# Editing a minibinder against the recombinase XerC

The target is XerC from Bacillota, a tyrosine recombinase that helps separate chromosome dimers. The sequence used may cover just one domain.

Target sequence: MSEVKPLTDYSVVLDFGDYLREKNERDYVLYWTGIYTGRRIGDILPLKVRDIKNKDRICFLESKTNKKADIIIHPELKKIFQKYCEGKSSYEYVFPNNRKPPKPITRVRVWQILNEAAQAFCYTENIGCHTLRKTFGYWLYQNSKDVVAIKELLNQSDISITKRYIGIDQKCKDDLVCQLPFVEK

The site combines helical segments around Ile41, Arg107 and His130 with neighboring loops and the target's N-terminus. A helical minibinder of 69 residues meets it mainly through its helices 2 and 3.

Starting binder: MEKEIRKQLKEYVYEALHKGPFEEYEESFDRLLFMAKKTGNKELYEEVKKEAERVDKEYFKRLEEEKNQ

The structures here are models, so every effect on binding is a prediction rather than a measurement. Each variant makes one edit to the best design so far and is compared with it.

## Around the target's Val108 and His130

K49M, in binder helix 3, is computed to be unfavorable. Lys49 lies against target Val108, and methionine keeps that contact while also reaching target Gln112. Elsewhere, binder Glu27 and Met35 lose touch with the target's N-terminus, but other contacts form, so the cause is unclear. The lysine stays.

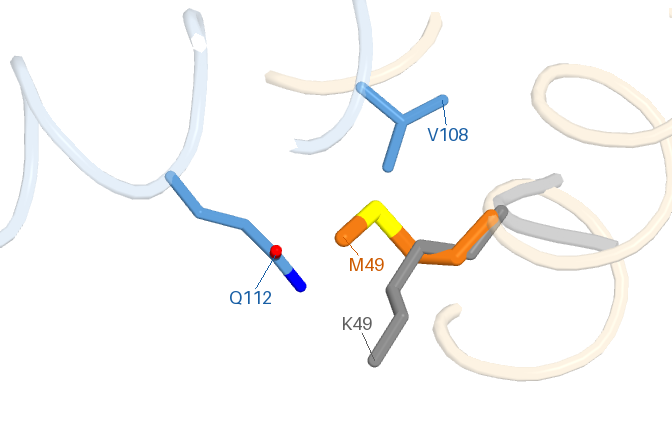
K49M beside target Val108 and Gln112, with the old side chain in gray, the new one in orange and target residues in blue. These views use one predicted model apiece and draw its polar contacts as dashes; some don't hold up in repeat predictions, and the text doesn't count them.

E26Q, in helix 2, is predicted to destabilize the complex greatly. Binder Glu26 nestles among target Arg40, Ile41, Cys129 and His130, hydrogen-bonding to the Ile41 backbone and to His130. Glutamine has nearly the same shape without the charge, but the model cannot place this variant reliably, so its contacts are unknown. The edit is dropped.

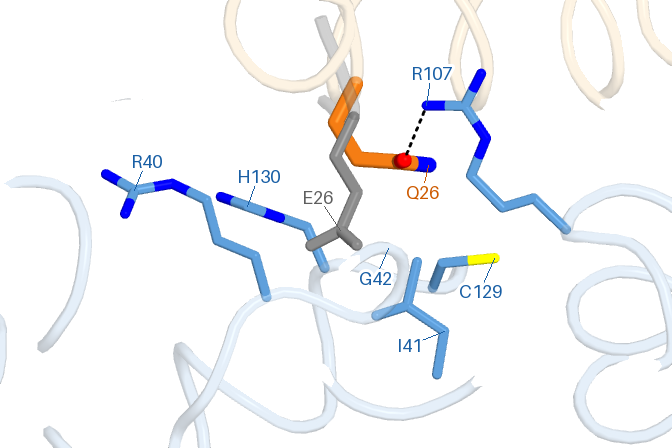
E26Q with target Arg40, Ile41, Cys129 and His130.

E26L is also computed to be highly unfavorable and is set aside. Leucine offers bulk but no side-chain hydrogen bonds to replace those of glutamate. The binder's placement is again too uncertain to interpret.

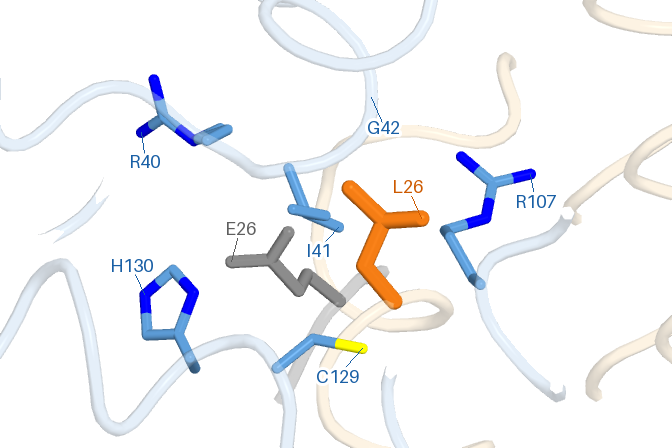
E26L with target Arg40, Ile41, Cys129 and His130.

With E26A, the predicted destabilization is again large. Alanine only grazes target Arg107 and His130, and the glutamate's hydrogen bonds are gone. Since an amide, a hydrophobe and a small residue all fare badly, this pocket probably favors a carboxylate, which suits a backbone NH and nearby basic groups. Glu26 remains.

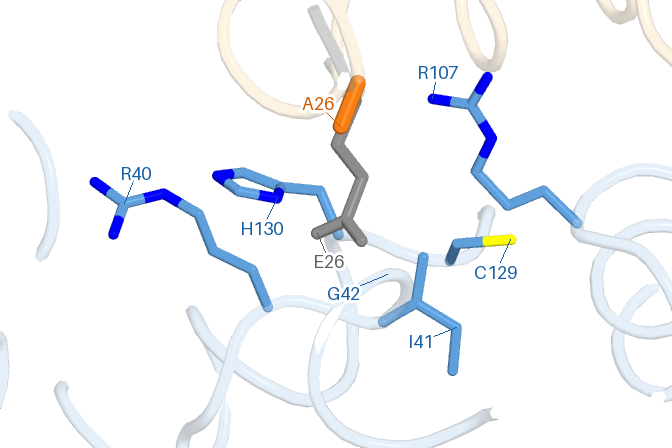
E26A with target Ile41, Arg107 and His130.

E53D, in helix 3, is predicted to stabilize the complex. Binder Glu53 only rests on target Val108, whereas aspartate keeps that contact and adds a hydrogen bond to target Thr106. The shorter side chain seems to put its carboxylate at the right distance, outweighing a lost hydrogen bond between binder Tyr12 and target Arg107. Asp53 is carried forward.

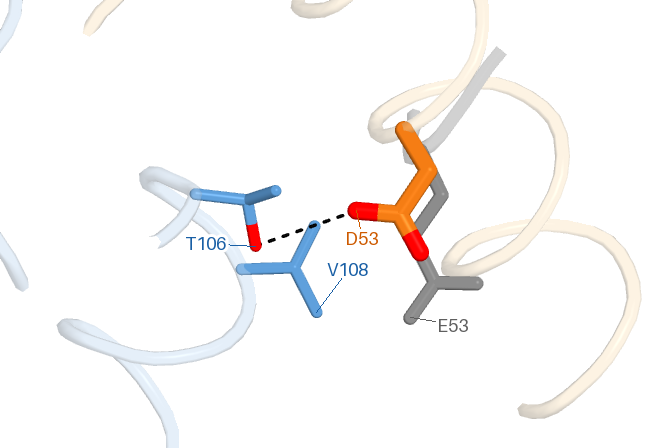
E53D beside target Thr106 and Val108.

## The C-terminal half of helix 2

K37P is computed to be unfavorable and is not kept. Binder Lys37 lies against target Trp111, while proline makes no lasting contact with the target, and binder Tyr45 loses the tryptophan too. Proline lacks the backbone NH that a helix uses for hydrogen bonding, so local distortion may add to the cost.

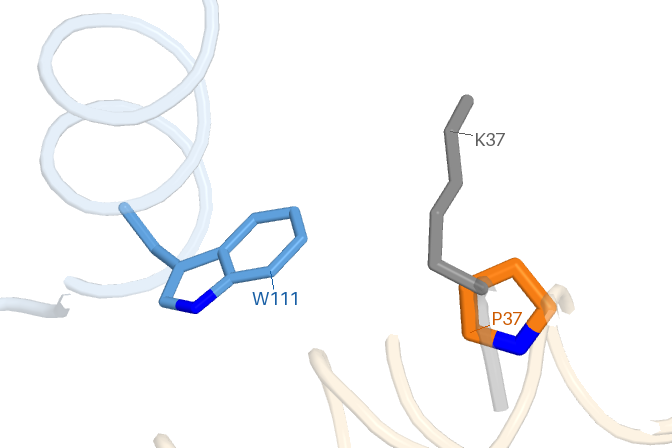
K37P beside target Trp111.

R31H is predicted to destabilize the complex. Binder Arg31 touches target Ser2. Histidine instead touches target Met1 and hydrogen-bonds to the Ser2 backbone, and binder Glu27 gains a hydrogen bond to the backbone of target Val4. These gains do not explain the result, though bonds to a potentially mobile chain end may be worth little. Arg31 is retained.

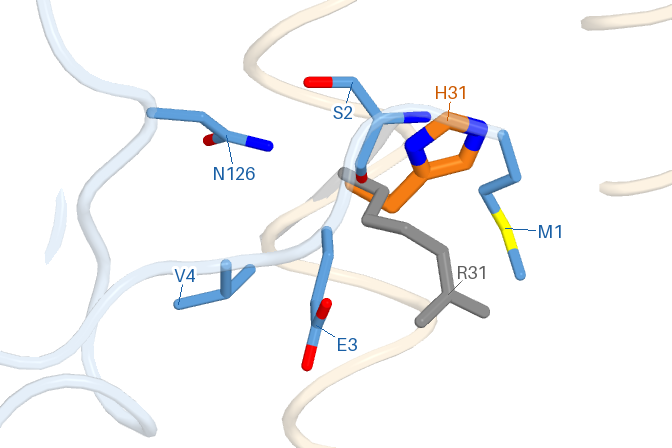
R31H near target Met1, Ser2 and Val4.

## Helix 3 along the target's Pro46 and Thr106

K57Y is computed to be favorable. Binder Lys57 has no persistent partner on the target, but tyrosine settles against target Lys103 and Thr106, and binder Asp53 now also packs against Thr106. The ring probably covers surface that the flexible lysine left open, while removing a positive charge near Lys103. Tyr57 joins Asp53 in the best design so far.

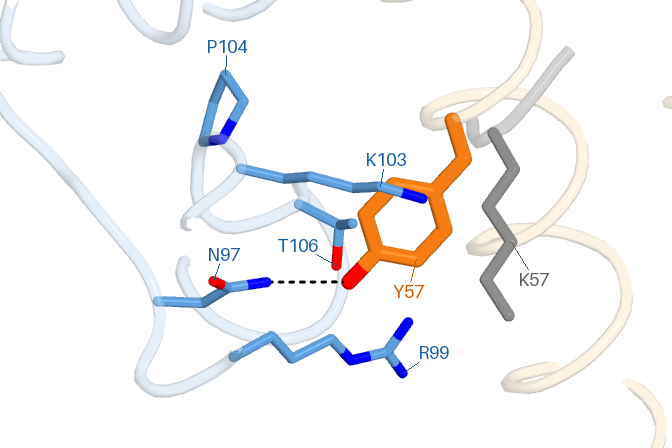
K57Y beside target Lys103 and Thr106.

A large destabilization is predicted for F60M. Binder Phe60 spans a nonpolar patch formed by target Leu45, Pro46 and Pro104. Methionine keeps both prolines but loses Leu45, and binder Tyr57 slips off target Thr106. Hydrophobicity alone appears insufficient here, with the broad, rigid ring filling the patch better than a thin chain. Phe60 stays.

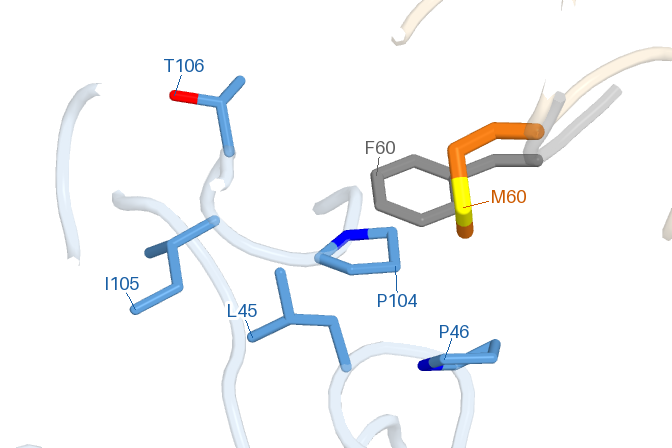
F60M with target Leu45, Pro46 and Pro104.

D56T is computed to be strongly unfavorable and is discarded. Binder Asp56 touches target Thr106 and Arg107, forming both a salt bridge with the arginine and a hydrogen bond to its backbone. Threonine retains only the Thr106 contact. Its neutral hydroxyl apparently cannot stand in for a carboxylate that engages both parts of Arg107.

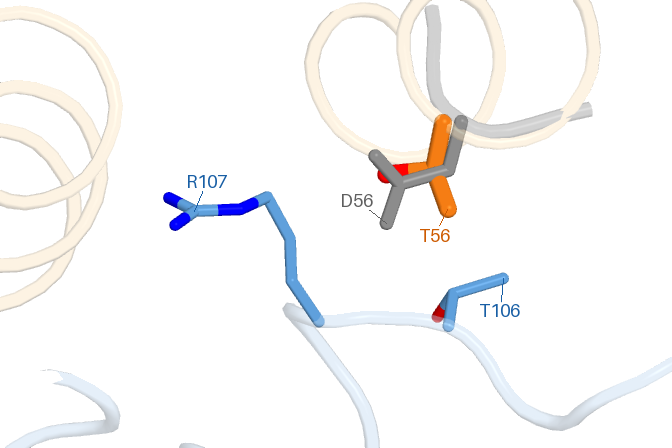
D56T beside target Thr106 and Arg107.

D53L is predicted to destabilize the complex severely. Leucine still touches target Thr106 and Val108 but cannot make the aspartate's hydrogen bond to Thr106, and binder Asp56 and Tyr57 both lose contact with that threonine. Taken with the earlier glutamate, this suggests that the position needs a short hydrogen-bond acceptor. Asp53 is kept.

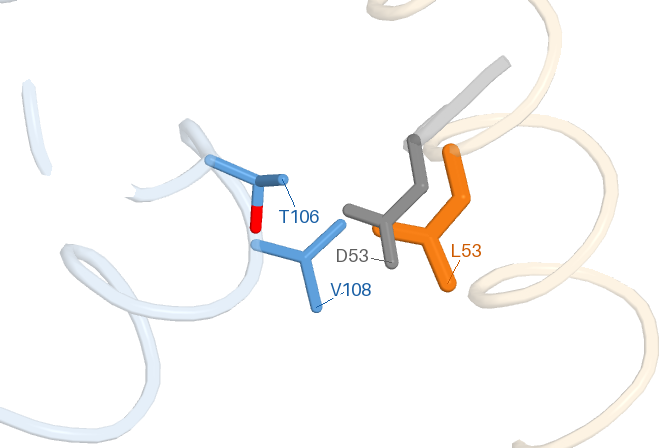
D53L beside target Thr106 and Val108.

## The edges of the interface

K38M, late in helix 2, is computed to be about neutral and is not adopted. Binder Lys38 only brushes target Met1, and methionine finds no stable partner. Binder Glu26 loses its hydrogen bonds to target Ile41 and His130 in this model without an evident penalty, a caution against attributing its importance to those bonds alone.

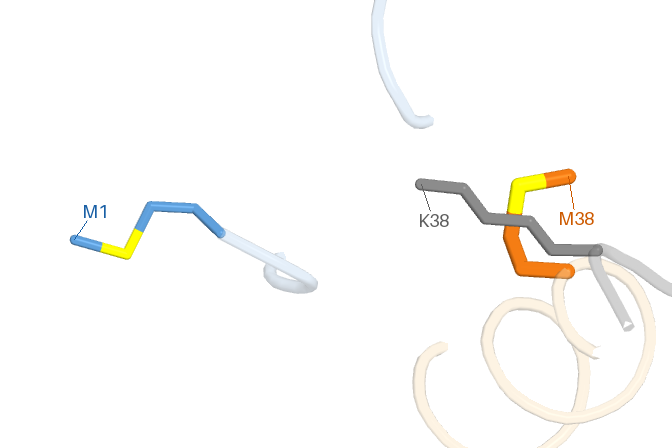
K38M near target Met1.

K67E, near the end of helix 3, leaves predicted stability essentially unchanged. Binder Lys67 makes only glancing contact with target Pro46, while glutamate forms salt bridges with target Lys48 and Arg50. Exposed ion pairs compete with water and may add little, and the bond from binder Glu26 to target His130 is also lost. Lys67 remains.

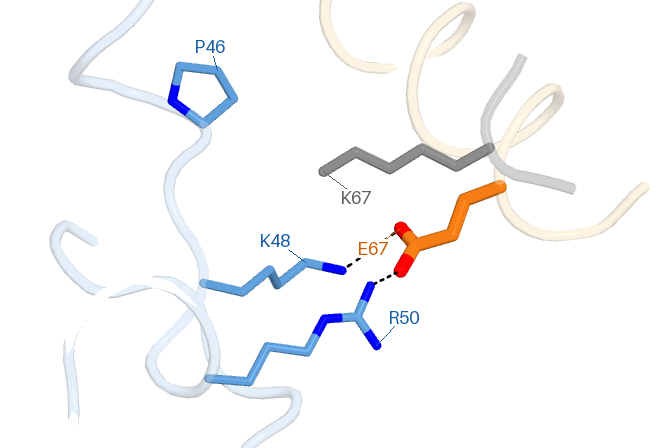
K67E with target Pro46, Lys48 and Arg50.

## From the target's Val108 and Trp111 to Lys64

A52I, in helix 3, is predicted to stabilize the complex. Binder Ala52 scarcely reaches target Val108, but isoleucine packs against both Val108 and Arg107, and binder Leu33 gains contact with Val108. The larger hydrophobic side chain probably fills a gap while leaving the nearby aspartates' polar contacts intact. Ile52 is carried forward with Asp53 and Tyr57.

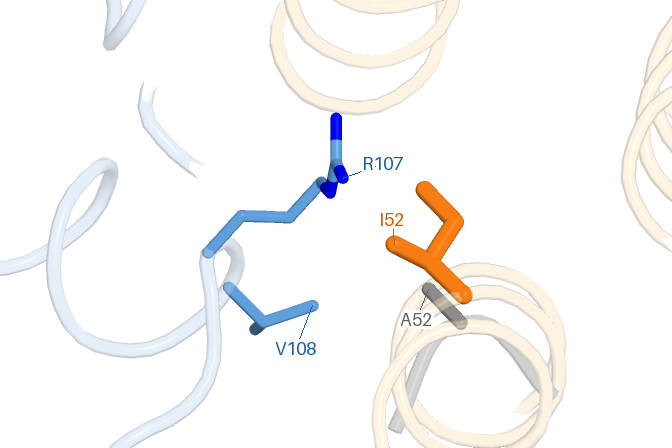
A52I beside target Arg107 and Val108.

D30F, in helix 2, is computed to be very unfavorable. Binder Asp30 sits among target Val4, Trp111, Gly128 and Cys129 and hydrogen-bonds to the backbones of Cys129 and His130. Phenylalanine loses these bonds and lies against target Arg107, Val108 and Trp111 instead. The whole binder shifts, and its Glu26 leaves target Arg40 and the Ile41 backbone. The ring is probably too bulky and nonpolar for this spot, and Asp30 stays.

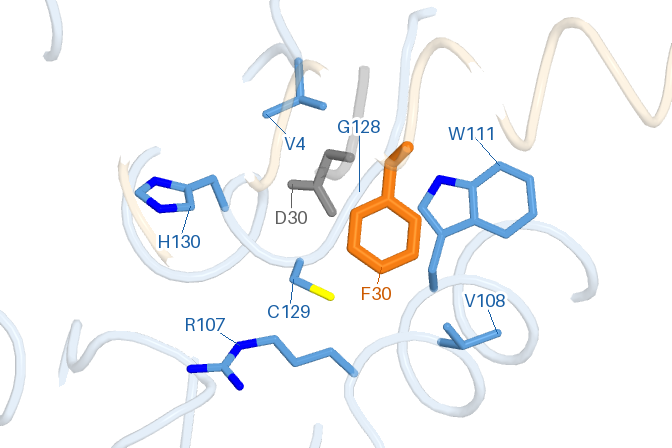
D30F with target Arg107, Val108, Trp111, Cys129 and His130.

For E24D, early in helix 2, the computed effect is roughly neutral. Binder Glu24 forms a salt bridge with target Lys64, whereas aspartate pairs with target Arg164, and binder Glu23 takes over Lys64. The acidic residues seem able to trade partners here at little cost. The edit is not adopted.

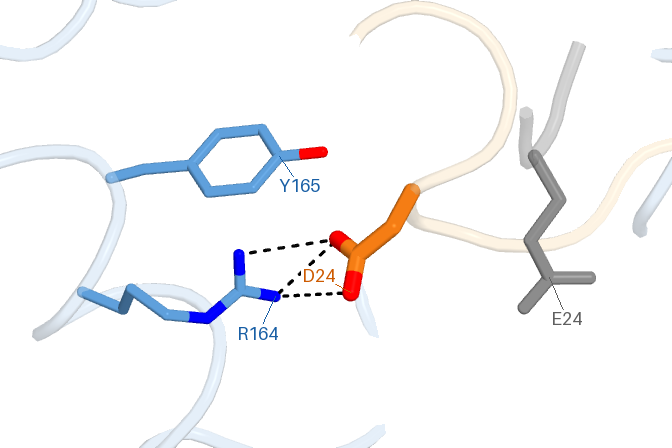
E24D near target Arg164 and Tyr165, with the old binder laid onto the new pose.

## What this target wants from a binder

The best design overall is A52I+E53D+K57Y. It is predicted to form a much more stable complex than the starting binder, and its interface is modeled with confidence.

Final binder: MEKEIRKQLKEYVYEALHKGPFEEYEESFDRLLFMAKKTGNKELYEEVKKEIDRVDYEYFKRLEEEKNQ

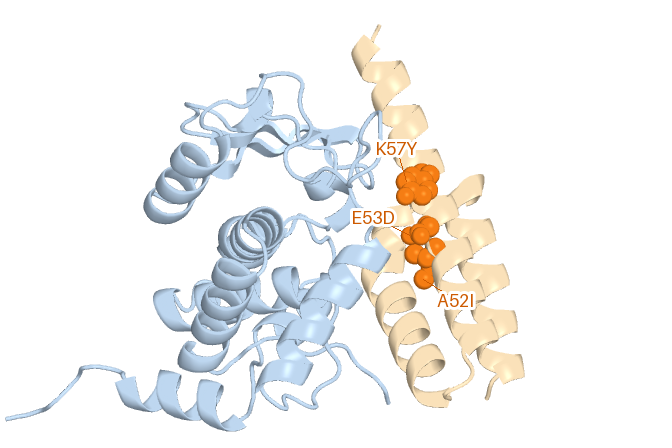
The final complex, with the target in pale blue, the binder in pale orange and the side chains changed by A52I+E53D+K57Y as orange spheres.

The predictions favor carboxylates where the target offers backbone NH groups and other hydrogen-bond donors. On binder helix 2, these are Glu26, at target Ile41 and His130, and Asp30, at the backbone of target Cys129 and His130. On binder helix 3, Asp53 meets target Thr106 and Asp56 holds target Arg107. Length matters as well as charge, since aspartate outperforms glutamate at position 53.

Around these anchors, the models favor well-fitted packing: binder Ile52 against target Arg107 and Val108, Tyr57 against target Lys103 and Thr106, and Phe60 across target Leu45, Pro46 and Pro104.

The predictions argue against replacing the anchoring carboxylates with neutral side chains, trading the ring at binder position 60 for methionine, or putting proline at position 37 beside target Trp111. They also prefer the original Arg31 and Lys49 to the substitutions tried. The edits at peripheral binder positions 24, 38 and 67 make little computed difference, even when they add salt bridges.